# Antibody Fv against a Rieske domain from Rhodopirellula sallentina

The starting design is an antibody Fv set against a Rieske (2Fe-2S) domain-containing protein from Rhodopirellula sallentina. Every structure here is computed, and every effect on binding is a prediction drawn from those structures rather than a measurement.

Target: MKDSIMSEYENVGKVSDFEENVGRAFSLGDRMVAVFRKGDDWYAIDDMCPHMGASLAEGHVEGTSVMCPWHAWRFCITDGTWEDNPRTKVDCFDVKVENDEVWVRPTPKSEPSDETA

Starting design: VH: QVQLLESGGKLVKPGGSLRLSCAASGFTFSSYDMIWIRQAPGKGLEWISYILNNGRKIIYADSLMGRFTISRDNAKNSLYLQMNSLRTEDTAVYYCARLKLTRISRYLYYQPIDHWGQGTLVTVSS VL: DIVMTQSPLSLPVTPGEPASISCRSSQSVVDFIGLSYLEWYLQKPGQSPQLLIYLASNRFSGVPDRFSGSGSGTDFTLKISRVEAEDAGVYYCMQDFRFPYTFGGGTKVEIK

Here is the predicted structure of the unmutated complex.
């Protein structure tokens, strides 16, 4: 039985499996995550375009933007913002590289909270 | 409790410069996107600029024509607005405000403006 | 720029009576997935604005349930079911669909 603390990160392959500006989608837990390589920097966002129809990993990457292949919406792969209006964002995920292997934490980056009762 | 306290507003002559500060407390400042909004005396509200929580994305109202610069120092919990080439129409109370990340579906967040500072008055007059 | 037009400009109201404020945008503020980028704010005398409603109809945390927002496309309404003395102030709508974000001219609610 896995301890959830001990299995926070999941392996998605080797650094050599990823091309610059080419996304790759992974089924991690019960969600799809798009992983992108930009030189030595690594980014992960939710793979599901908000309209439920398209894989963002299959979208065209230009700079730090990926374009949904279905709706032509563009999202920033580094921060999850909708490029036309940062008031709207998608989930981002932590990525780390250890020993030339790429690891992704399928828990979205924490929502900020100012709530302390 | 969440607090945003603007400072630096004063009387300046047209063509002058002024730097506004916004001191944040009661929340993890580095996790929040921030904006500046102004209100001319007796008039409505006008959005000025936006800055991402890590400072790497910045957007300005086109009407400012590059005269204003937003910045943040997350180590000092501070937001700034550098105003150059000031004009009489820049006379206003300047508010800093934060955007509260709010989940609206499994896939999306939206960020309303959930807290405004008390404002600082800038007067541009010869 | 998207122009936001509010009506009425001034709204005197007897305590306990309903109030309704209209906001119209010069262009649609609805995205392809159906979100309406329209907020309502209240600025009480001597205070900074405070959020009431976001995305046209979502009441912000802590806002009394007498406040409700409705509308879509270009026509939006804020309703107060029973006005209280603390509701006095200037109400602003705002669109944040397209840059620059723009506010309505305001509706001053006065308690008679």
């Amino acid at each position: 039985m896995k301890d959830s603390i001990m299995s926070e990160y999941e392996n998605v392959g080797k650094v050599s499996d990823f091309e610059e500006n080419v996304g790759r989608a992974f089924s991690l837990g019960d969600r799809m995550v798009a992983v992108f390589r930009k030189g030595d920097d690594w980014y992960a966002i939710d793979d599901m375009c908000p309209h439920m129809g398209a894989s963002l990993a299959e979208g065209h990457v230009e700079g730090t933007s990926v374009m949904c292949p279905w709706h032509a919406w563009r999202f920033c792969i580094t921060d999850g913002t909708w490029e036309d209006n940062p008031r709207t964002k998608v989930d981002c995920f932590d990525v780390k590289v250890e020993n030339d292997e790429v690891w992704v934490r399928p828990t979205p980056k924490s929502e900020p909270s100012d709530e302390t009762a | 409790q969440v607090q945003l306290l603007e400072s630096g507003g004063k009387l300046v002559k047209p063509g002058g410069s002024l730097r506004l500060s916004c001191a944040a407390s009661g929340f993890t400042f580095s996790s929040y996107d921030m904006i500046w909004i102004r209100q001319a005396p007796g008039k409505g509200l006008e959005w000025i600029s936006y800055i991402l929580n890590n400072g790497r994305k910045i957007i300005y109202a086109d009407s400012l024509m590059g005269r204003f610069t937003i910045s943040r120092d997350n180590a000092k919990n501070s937001l700034y607005l550098q105003m150059n080439s000031l004009r009489t129409e820049d006379t206003a109370v300047y508010y800093c405000a934060r955007l509260k990340l709010t989940r609206i579906s499994r896939y999306l967040y939206y960020q309303p403006i959930d807290h405004w500072g008390q404002g600082t008055l800038v007067t541009v007059s010869s | 720029d998207i122009v936001m037009t509010q009506s009425p400009l001034s709204l005197p109201v007897t305590p306990g009576e309903p109030a309704s404020i209209s906001c119209r945008s010069s262009q649609s503020v609805v995205d392809f997935i159906g979100l309406s980028y329209l907020e309502w704010y209240l600025q009480k005398p001597g205070q900074s604005p405070q959020l009431l409603i976001y995305l046209a109809s979502n009441r912000f945390s802590g806002v009394p349930d007498r406040f409700s927002g409705s509308g879509s496309g270009t026509d939006f309404t804020l309703k107060i079911s029973r006005v209280e003395a603390e509701d006095a102030g200037v109400y602003y709508c705002m669109q944040d669909f397209r840059f620059p974000y723009t506010f309505g001219g305001g509706t001053k609610v006065e308690i008679k």

Numbering is sequential along each chain. Binder residues carry a VH or VL label, and unlabelled residues belong to the target.

The long CDR-H3 lies along the target's loop from Pro86 to Asp91, bonding to its backbone and reaching out to Met48, Pro50 and the tail from Glu111 to Asp114. VL touches His51, Trp73 and Trp82 and helps surround Arg87. Each design adds substitutions to the template, meaning the best design so far, and is compared with it.

## The Met48 and Pro50 patch

Design 1 changes VH Phe27 to Asn and VH Tyr107 to Leu. The phenylalanine grazes Asp114, and the tyrosine rests on Met48. Predicted binding is essentially unchanged, so the template stays. VH Asn27 bonds to the Ser113 backbone and lies against Ser113 and Glu115, with no evident gain. VH Leu107 still covers Met48, which suggests that an aliphatic side chain can do this job.

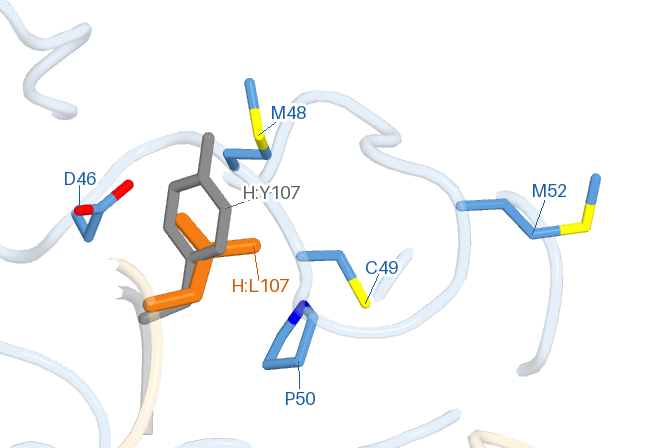
VH Tyr107 to Leu beside Met48 and Pro50, with the old side chain gray, the new one orange and target residues blue. Throughout, dashed lines are the polar contacts of just the one model drawn; a bond that most other predictions lack is treated as absent in the text.

Design 2 takes VH Asp33 to Met and VH Tyr107 to Gly, which start out paired with Lys89 and packed on Met48, respectively. This is predicted to diminish binding sharply, and it is dropped. No reliable pose emerges. Methionine cannot form a salt bridge and glycine has no side chain to cover Met48, so either could be responsible.

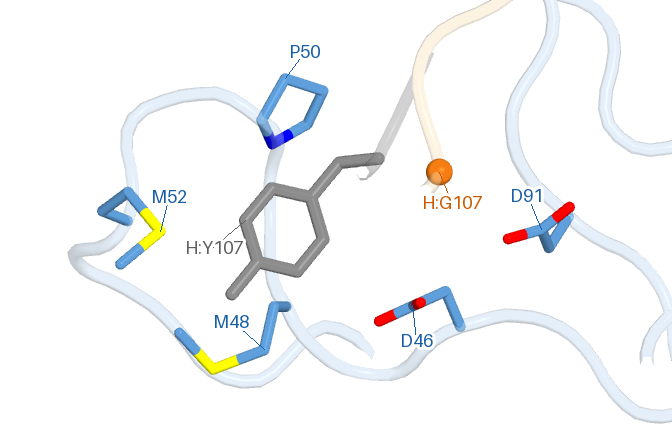
VH Tyr107 to Gly near Met48 and Pro50, laid onto the earlier design's pose.

Design 3 combines VH Ser31 to Trp, VH Lys57 to Tyr and VH Leu108 to Trp. The original residues touch Pro112, form a salt bridge with Glu83 and lie on Pro50, in that order. The set is predicted to diminish binding and is not kept. VH Trp31 stays on Pro112, though VH Tyr32 loses it, and VH Trp108 spreads across Pro50, Trp82 and Thr88. VH Tyr57 reaches Pro86 and the Glu83 backbone but carries no charge. The added bulk may not repay the lost salt bridge.

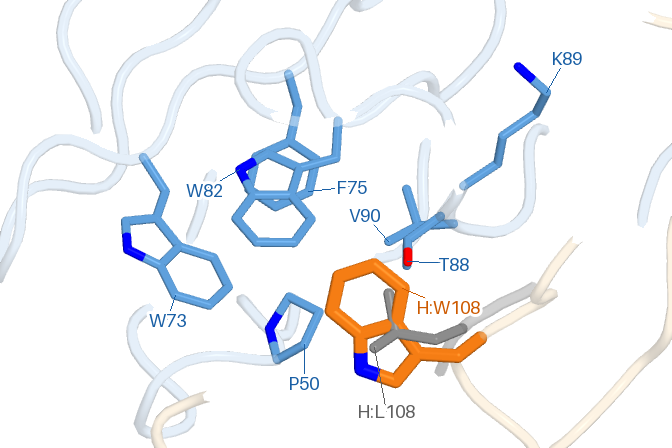
VH Leu108 to Trp among Pro50, Trp82 and Thr88.

## CDR-H3 and its neighbours

In design 4, VH Leu99 to Gln accompanies VH Arg106 to His. The leucine packs against Arg87, while the arginine bonds to the Asp30 backbone close to the like-charged Arg31. A large drop in binding is predicted, and the template stands. The pose is too uncertain to read. Losing nonpolar cover for Arg87, or the reach toward Asp30, might outweigh any relief from repulsion.

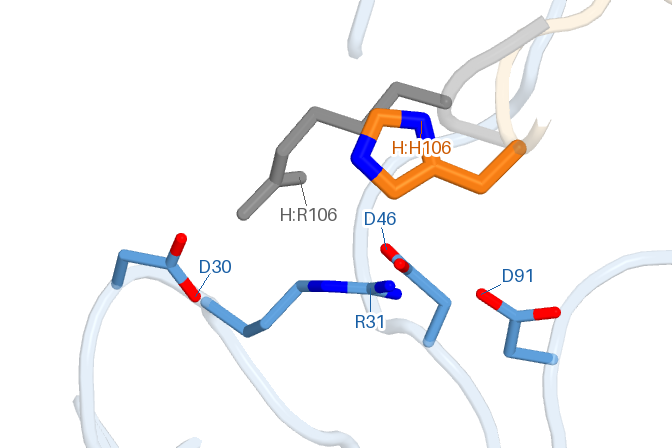
VH Arg106 to His near Asp30 and Arg31.

Design 5 makes the substitutions VH Leu108 to Val, VL Phe32 to Asp and VL Tyr101 to Phe. The leucine contacts Pro50, the phenylalanine contacts Trp73, and the tyrosine bonds to Asn85 while packing on Arg87. Together they are predicted to diminish binding greatly and are discarded. With no dependable pose, the shorter side chain, the new charge and the missing hydroxyl cannot be weighed separately.

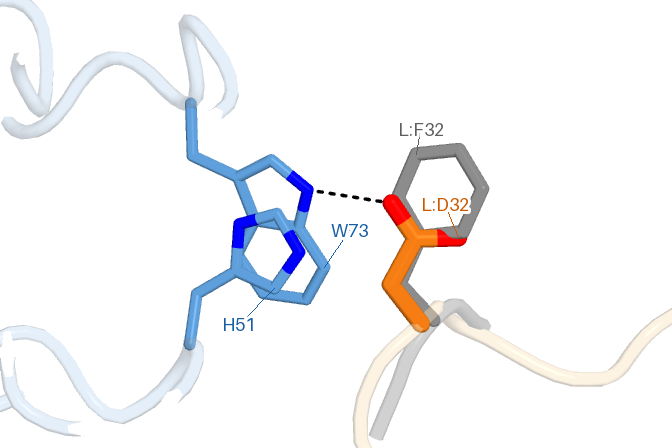
VL Phe32 to Asp beside His51 and Trp73.

Design 6 has VH Leu101 to Phe, VH Arg103 to Tyr and VL Glu39 to Arg. In the template, the leucine touches Lys89 and Pro112, the arginine pairs with Asp91 and Glu111, and the glutamate sits at the edge of Arg87. Predicted binding falls steeply, so none is retained. The complex again has no trustworthy pose. Charge is a plausible cause, since the design removes a cation from an acidic patch and adds one near Arg87.

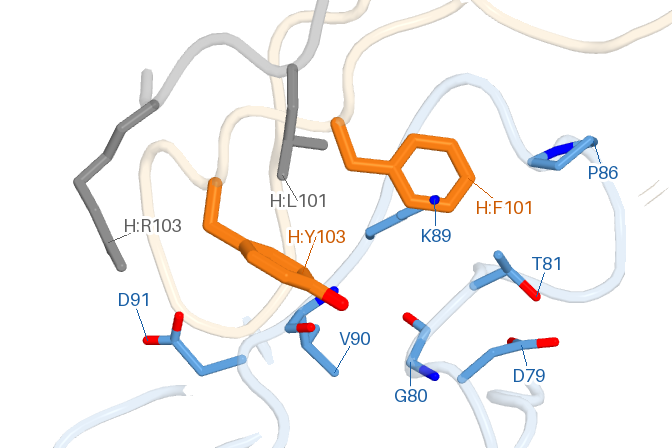
VH Leu101 to Phe and VH Arg103 to Tyr near Lys89 and Asp91, laid onto the earlier design's pose.

Design 7 pairs VH Lys57 to Arg with VH Tyr109 to Leu. The lysine forms a salt bridge with Glu83. The tyrosine bonds to Asp91 and Glu111, and its backbone pairs with that of Lys89. The combination is predicted to boost binding and becomes the template. VH Arg57 bonds to the Glu83 backbone, while VH Leu109 keeps the backbone pairing and packs along Lys89, Asp91 and Glu111. The tyrosine's hydroxyl thus seems dispensable, though either substitution could supply the gain.

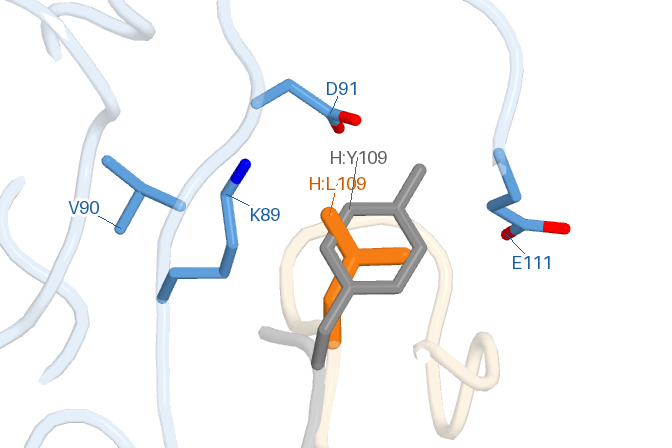
VH Tyr109 to Leu against Lys89, Val90, Asp91 and Glu111.

## Around Arg87

Design 8 brings together VH Leu108 to Trp, VH Gln111 to Arg and VL Phe32 to Tyr. The leucine sits on Pro50, the glutamine bonds to Pro86 and Arg87 and packs on the latter, and the phenylalanine touches Pro50, His51 and Trp73. These are predicted to diminish binding severely and are set aside. VH Trp108 extends to Trp73, Thr88 and Lys89, but VL Tyr32 leaves Pro50 and VL Ile33 leaves His51, hinting at crowding. VH Arg111 keeps the hydrogen bonds yet stops packing on Arg87, perhaps because like charges repel.

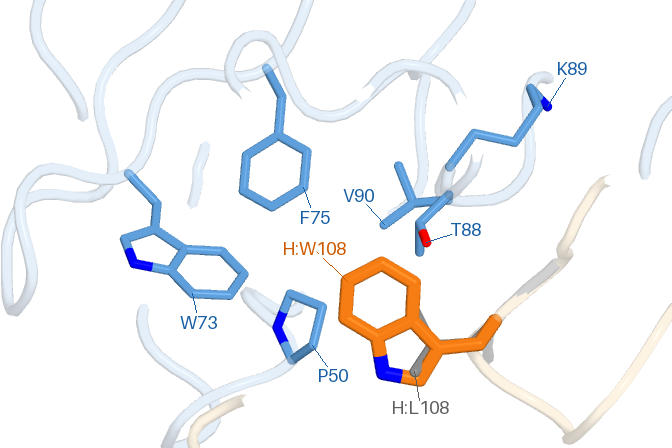
VH Leu108 to Trp among Pro50, Trp73, Thr88 and Lys89.

Design 9 changes VH Tyr50 to Glu and VL Asp96 to Thr. The tyrosine packs on Pro86 and Arg87, and the aspartate forms a salt bridge with Arg87 and bonds through its backbone to Asn85. A boost in binding is predicted, and both substitutions enter the template. VL Thr96 keeps the backbone bond and packs on Arg87 without the salt bridge, while VH Glu50 only brushes the loop. Some packing is lost elsewhere, but VH Arg56 now engages Cys76 and Asp79, and VH Asp33 pairs with Lys89. The benefit may come from this resettling.

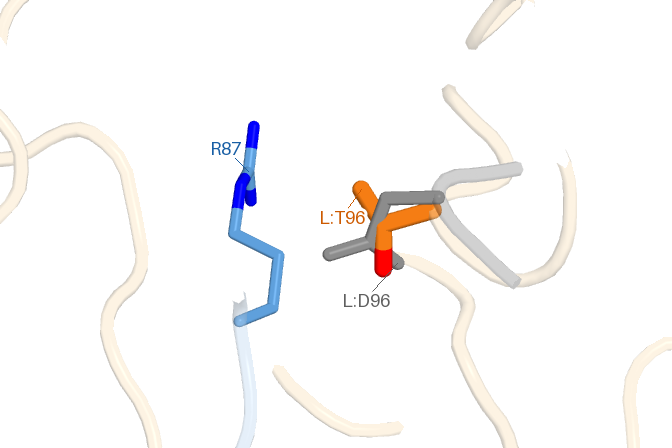
VL Asp96 to Thr next to Arg87.

Design 10 introduces VH Tyr110 to Met, at a residue lying against Arg87, and VL Phe32 to Ala, at one touching His51 and Trp73. The pair is predicted to diminish binding markedly and is left behind. VH Met110 still contacts Arg87, and VL Ala32 retains only Trp73. These modest changes do not explain so large a loss, although an aromatic ring may suit the arginine better than methionine does.

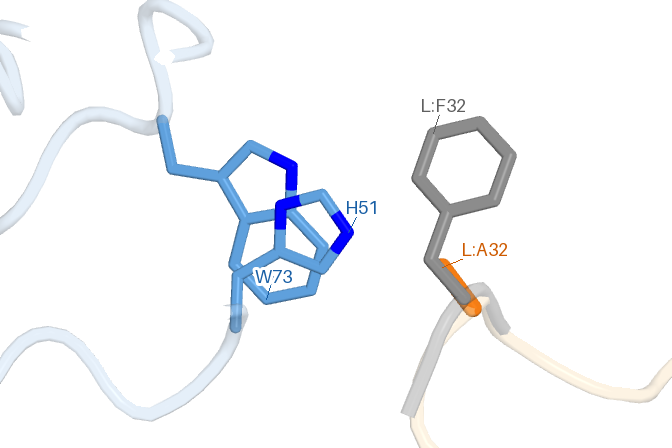
VL Phe32 to Ala beside His51 and Trp73.

## The Trp73 edge and the CDR-H2 flank

Design 11 tries VH Phe27 to Ile with VL Phe32 to Leu. The VH ring skims Asp114 and Thr116, and the VL ring packs on His51 and Trp73. The prediction is for about the same binding, which leaves the template in place. VH Ile27 remains marginal, VL Leu32 keeps both partners, and VL Asp31 settles against Trp82. Neither site appears to need a ring.

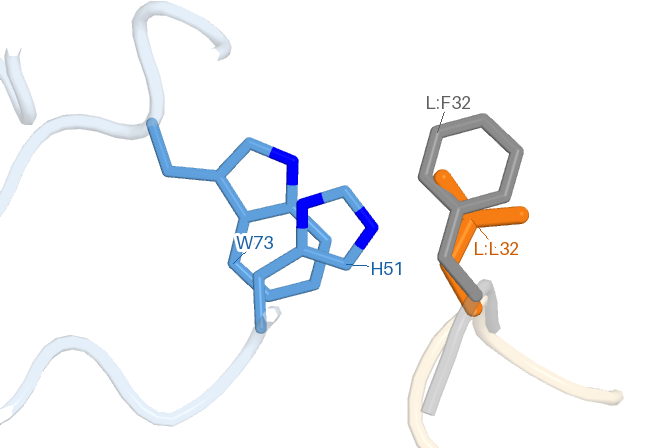
VL Phe32 to Leu against His51 and Trp73.

Design 12 uses VH Leu52 to Gly and VL Phe32 to Tyr. The leucine lightly touches Asp79, Thr81 and Pro86, and the phenylalanine rests on His51 and Trp73. They are predicted to diminish binding and are not adopted. VL Tyr32 holds the same contacts, but VH Gly52 has no stable partner, and VH Arg56 lets go of Cys76, Asp79 and Glu83. The leucine may therefore help position CDR-H2.

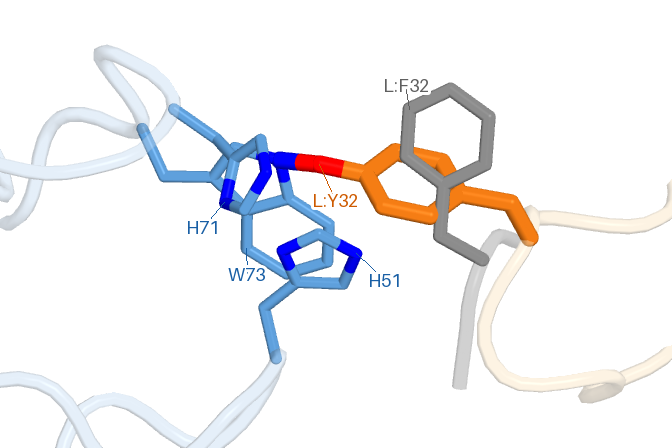
VL Phe32 to Tyr near His51, His71 and Trp73.

Design 13 couples VH Ser31 to Tyr with VL Tyr101 to Asp. The serine touches Pro112, while the tyrosine bonds to Asn85 and packs on Arg87. Binding is predicted to diminish, so the template is unchanged. VL Asp101 trades those contacts for a salt bridge with Arg87. VH Tyr31 stays on Pro112, but VH Lys100 and VH Leu101 lose that residue, and VH Tyr32 loses its bond to Asp114. As in design 3, a large ring here may unsettle the target's tail.

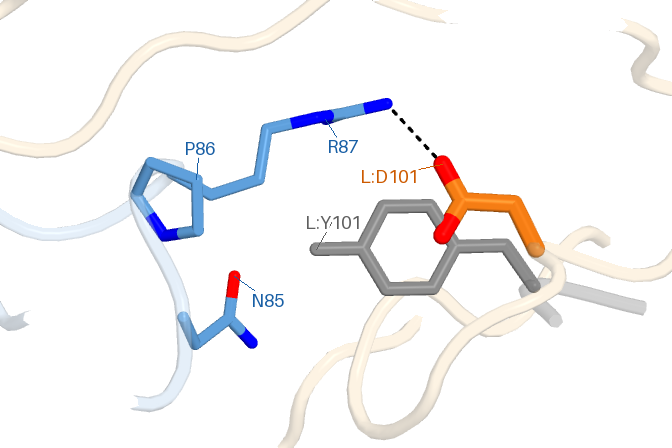
VL Tyr101 to Asp beside Asn85, Pro86 and Arg87.

Design 14 comprises VH Arg56 to Gly, VH Arg103 to Asn and VL Phe97 to Ser. The first arginine lies on Cys76 and pairs with Asp79 and Glu83, and the second pairs with Asp91 and Glu111, near Arg31. The phenylalanine's backbone bonds to Asn85. This design is predicted to diminish binding strongly and is dropped. VL Ser97 preserves its bond, but neither new VH residue holds the target, and VH Arg57 loses its salt bridge to Glu83. Giving up both acidic patches is the likely cost.

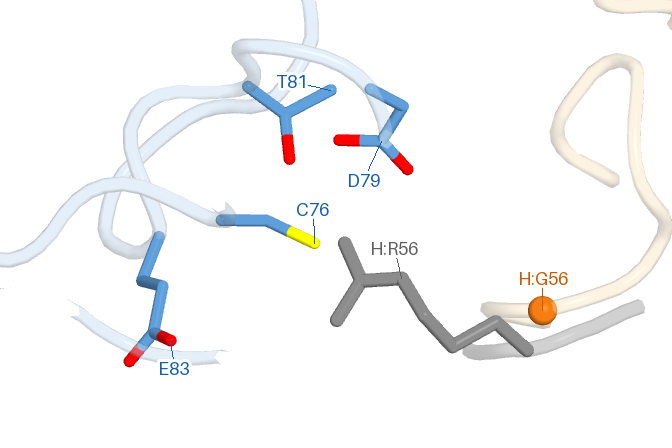
VH Arg56 to Gly near Cys76, Asp79 and Glu83.

Design 15 applies VH Asn53 to Ser, VL Asp31 to Asn and VL Phe32 to Asp. The asparagine has no lasting target contact, the aspartate grazes Trp82, and the phenylalanine packs on His51 and Trp73. The trio is predicted to boost binding and forms the new template. VH Ser53 remains out of contact, and the new VL residues only brush the same partners, so contacts do not explain the gain. VL Asp32 also appears in design 5, so its effect may depend on context, or the loss there may stem from the other substitutions.

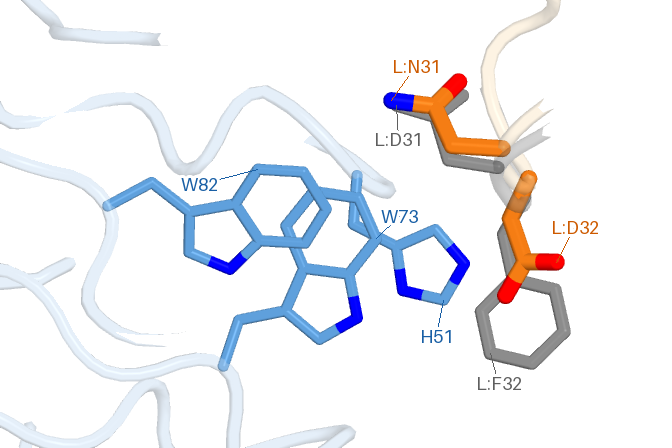
VL Phe32 to Asp and VL Asp31 to Asn near His51, Trp73 and Trp82.

Design 16 makes the substitutions VH Glu50 to Tyr and VH Leu109 to Gly. The glutamate skims Pro86 and Arg87, while the leucine pairs with the Lys89 backbone and packs on Val90, Asp91 and Glu111. Predicted binding diminishes greatly, and the template is kept. VH Tyr50 rests on Pro86, but VH Arg56 and VH Arg57 lose their salt bridges to Glu83. VH Gly109 retains only the backbone pairing. Lost packing, a looser loop and a shifted CDR-H2 could all contribute.

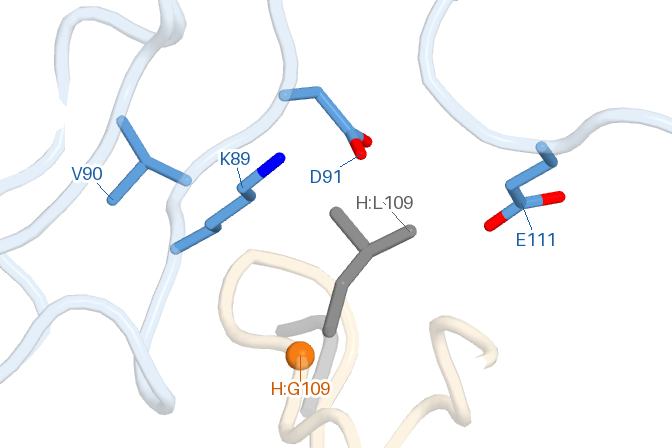
VH Leu109 to Gly beside Lys89, Val90, Asp91 and Glu111.

## The resulting interface

Design 15 is the best overall, with a confidently modelled interface and far better predicted binding than the start. It carries VH Tyr50 to Glu, Asn53 to Ser, Lys57 to Arg and Tyr109 to Leu, along with VL Asp31 to Asn, Phe32 to Asp and Asp96 to Thr.

Final design: VH: QVQLLESGGKLVKPGGSLRLSCAASGFTFSSYDMIWIRQAPGKGLEWISEILSNGRRIIYADSLMGRFTISRDNAKNSLYLQMNSLRTEDTAVYYCARLKLTRISRYLLYQPIDHWGQGTLVTVSS VL: DIVMTQSPLSLPVTPGEPASISCRSSQSVVNDIGLSYLEWYLQKPGQSPQLLIYLASNRFSGVPDRFSGSGSGTDFTLKISRVEAEDAGVYYCMQTFRFPYTFGGGTKVEIK

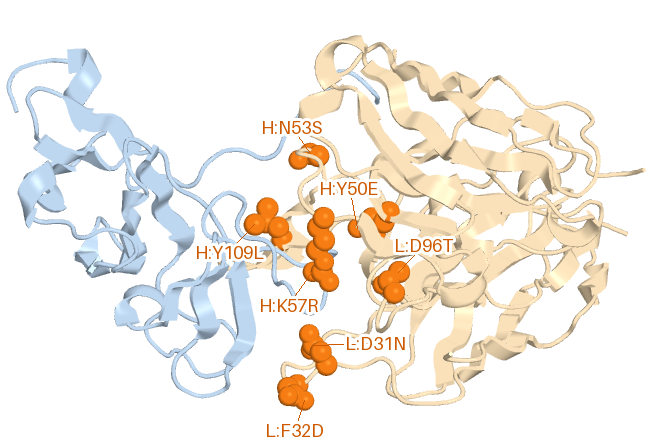
The whole final complex, with the target pale blue, the binder pale orange and side chains that differ from the start as orange spheres.

## What the target asks of a binder

Because substitutions always come in groups, preferences at single positions are inferences. The predictions favor a CDR-H3 that pairs with the backbones of Arg87 and Lys89 through VH Gln111 and VH Leu109. Around Arg87 they favor mostly neutral packing from VH Leu99, VH Tyr110, VL Thr96 and VL Tyr101, with VL Glu39 supplying a countercharge.

They also favor arginines facing the acidic patches: VH Arg56 and VH Arg57 toward Asp79 and Glu83, VH Arg103 toward Asp91 and Glu111, and VH Arg106 toward Asp30. Met48 appears to accept tyrosine or leucine at VH 107, and Pro50 suits leucine at VH 108. VH 27 and VL 32 need not be aromatic.

The predictions argue against glycine in place of side chains that pack or support a loop, large rings at VH 31 or VH 108, and new positive charge beside Arg87.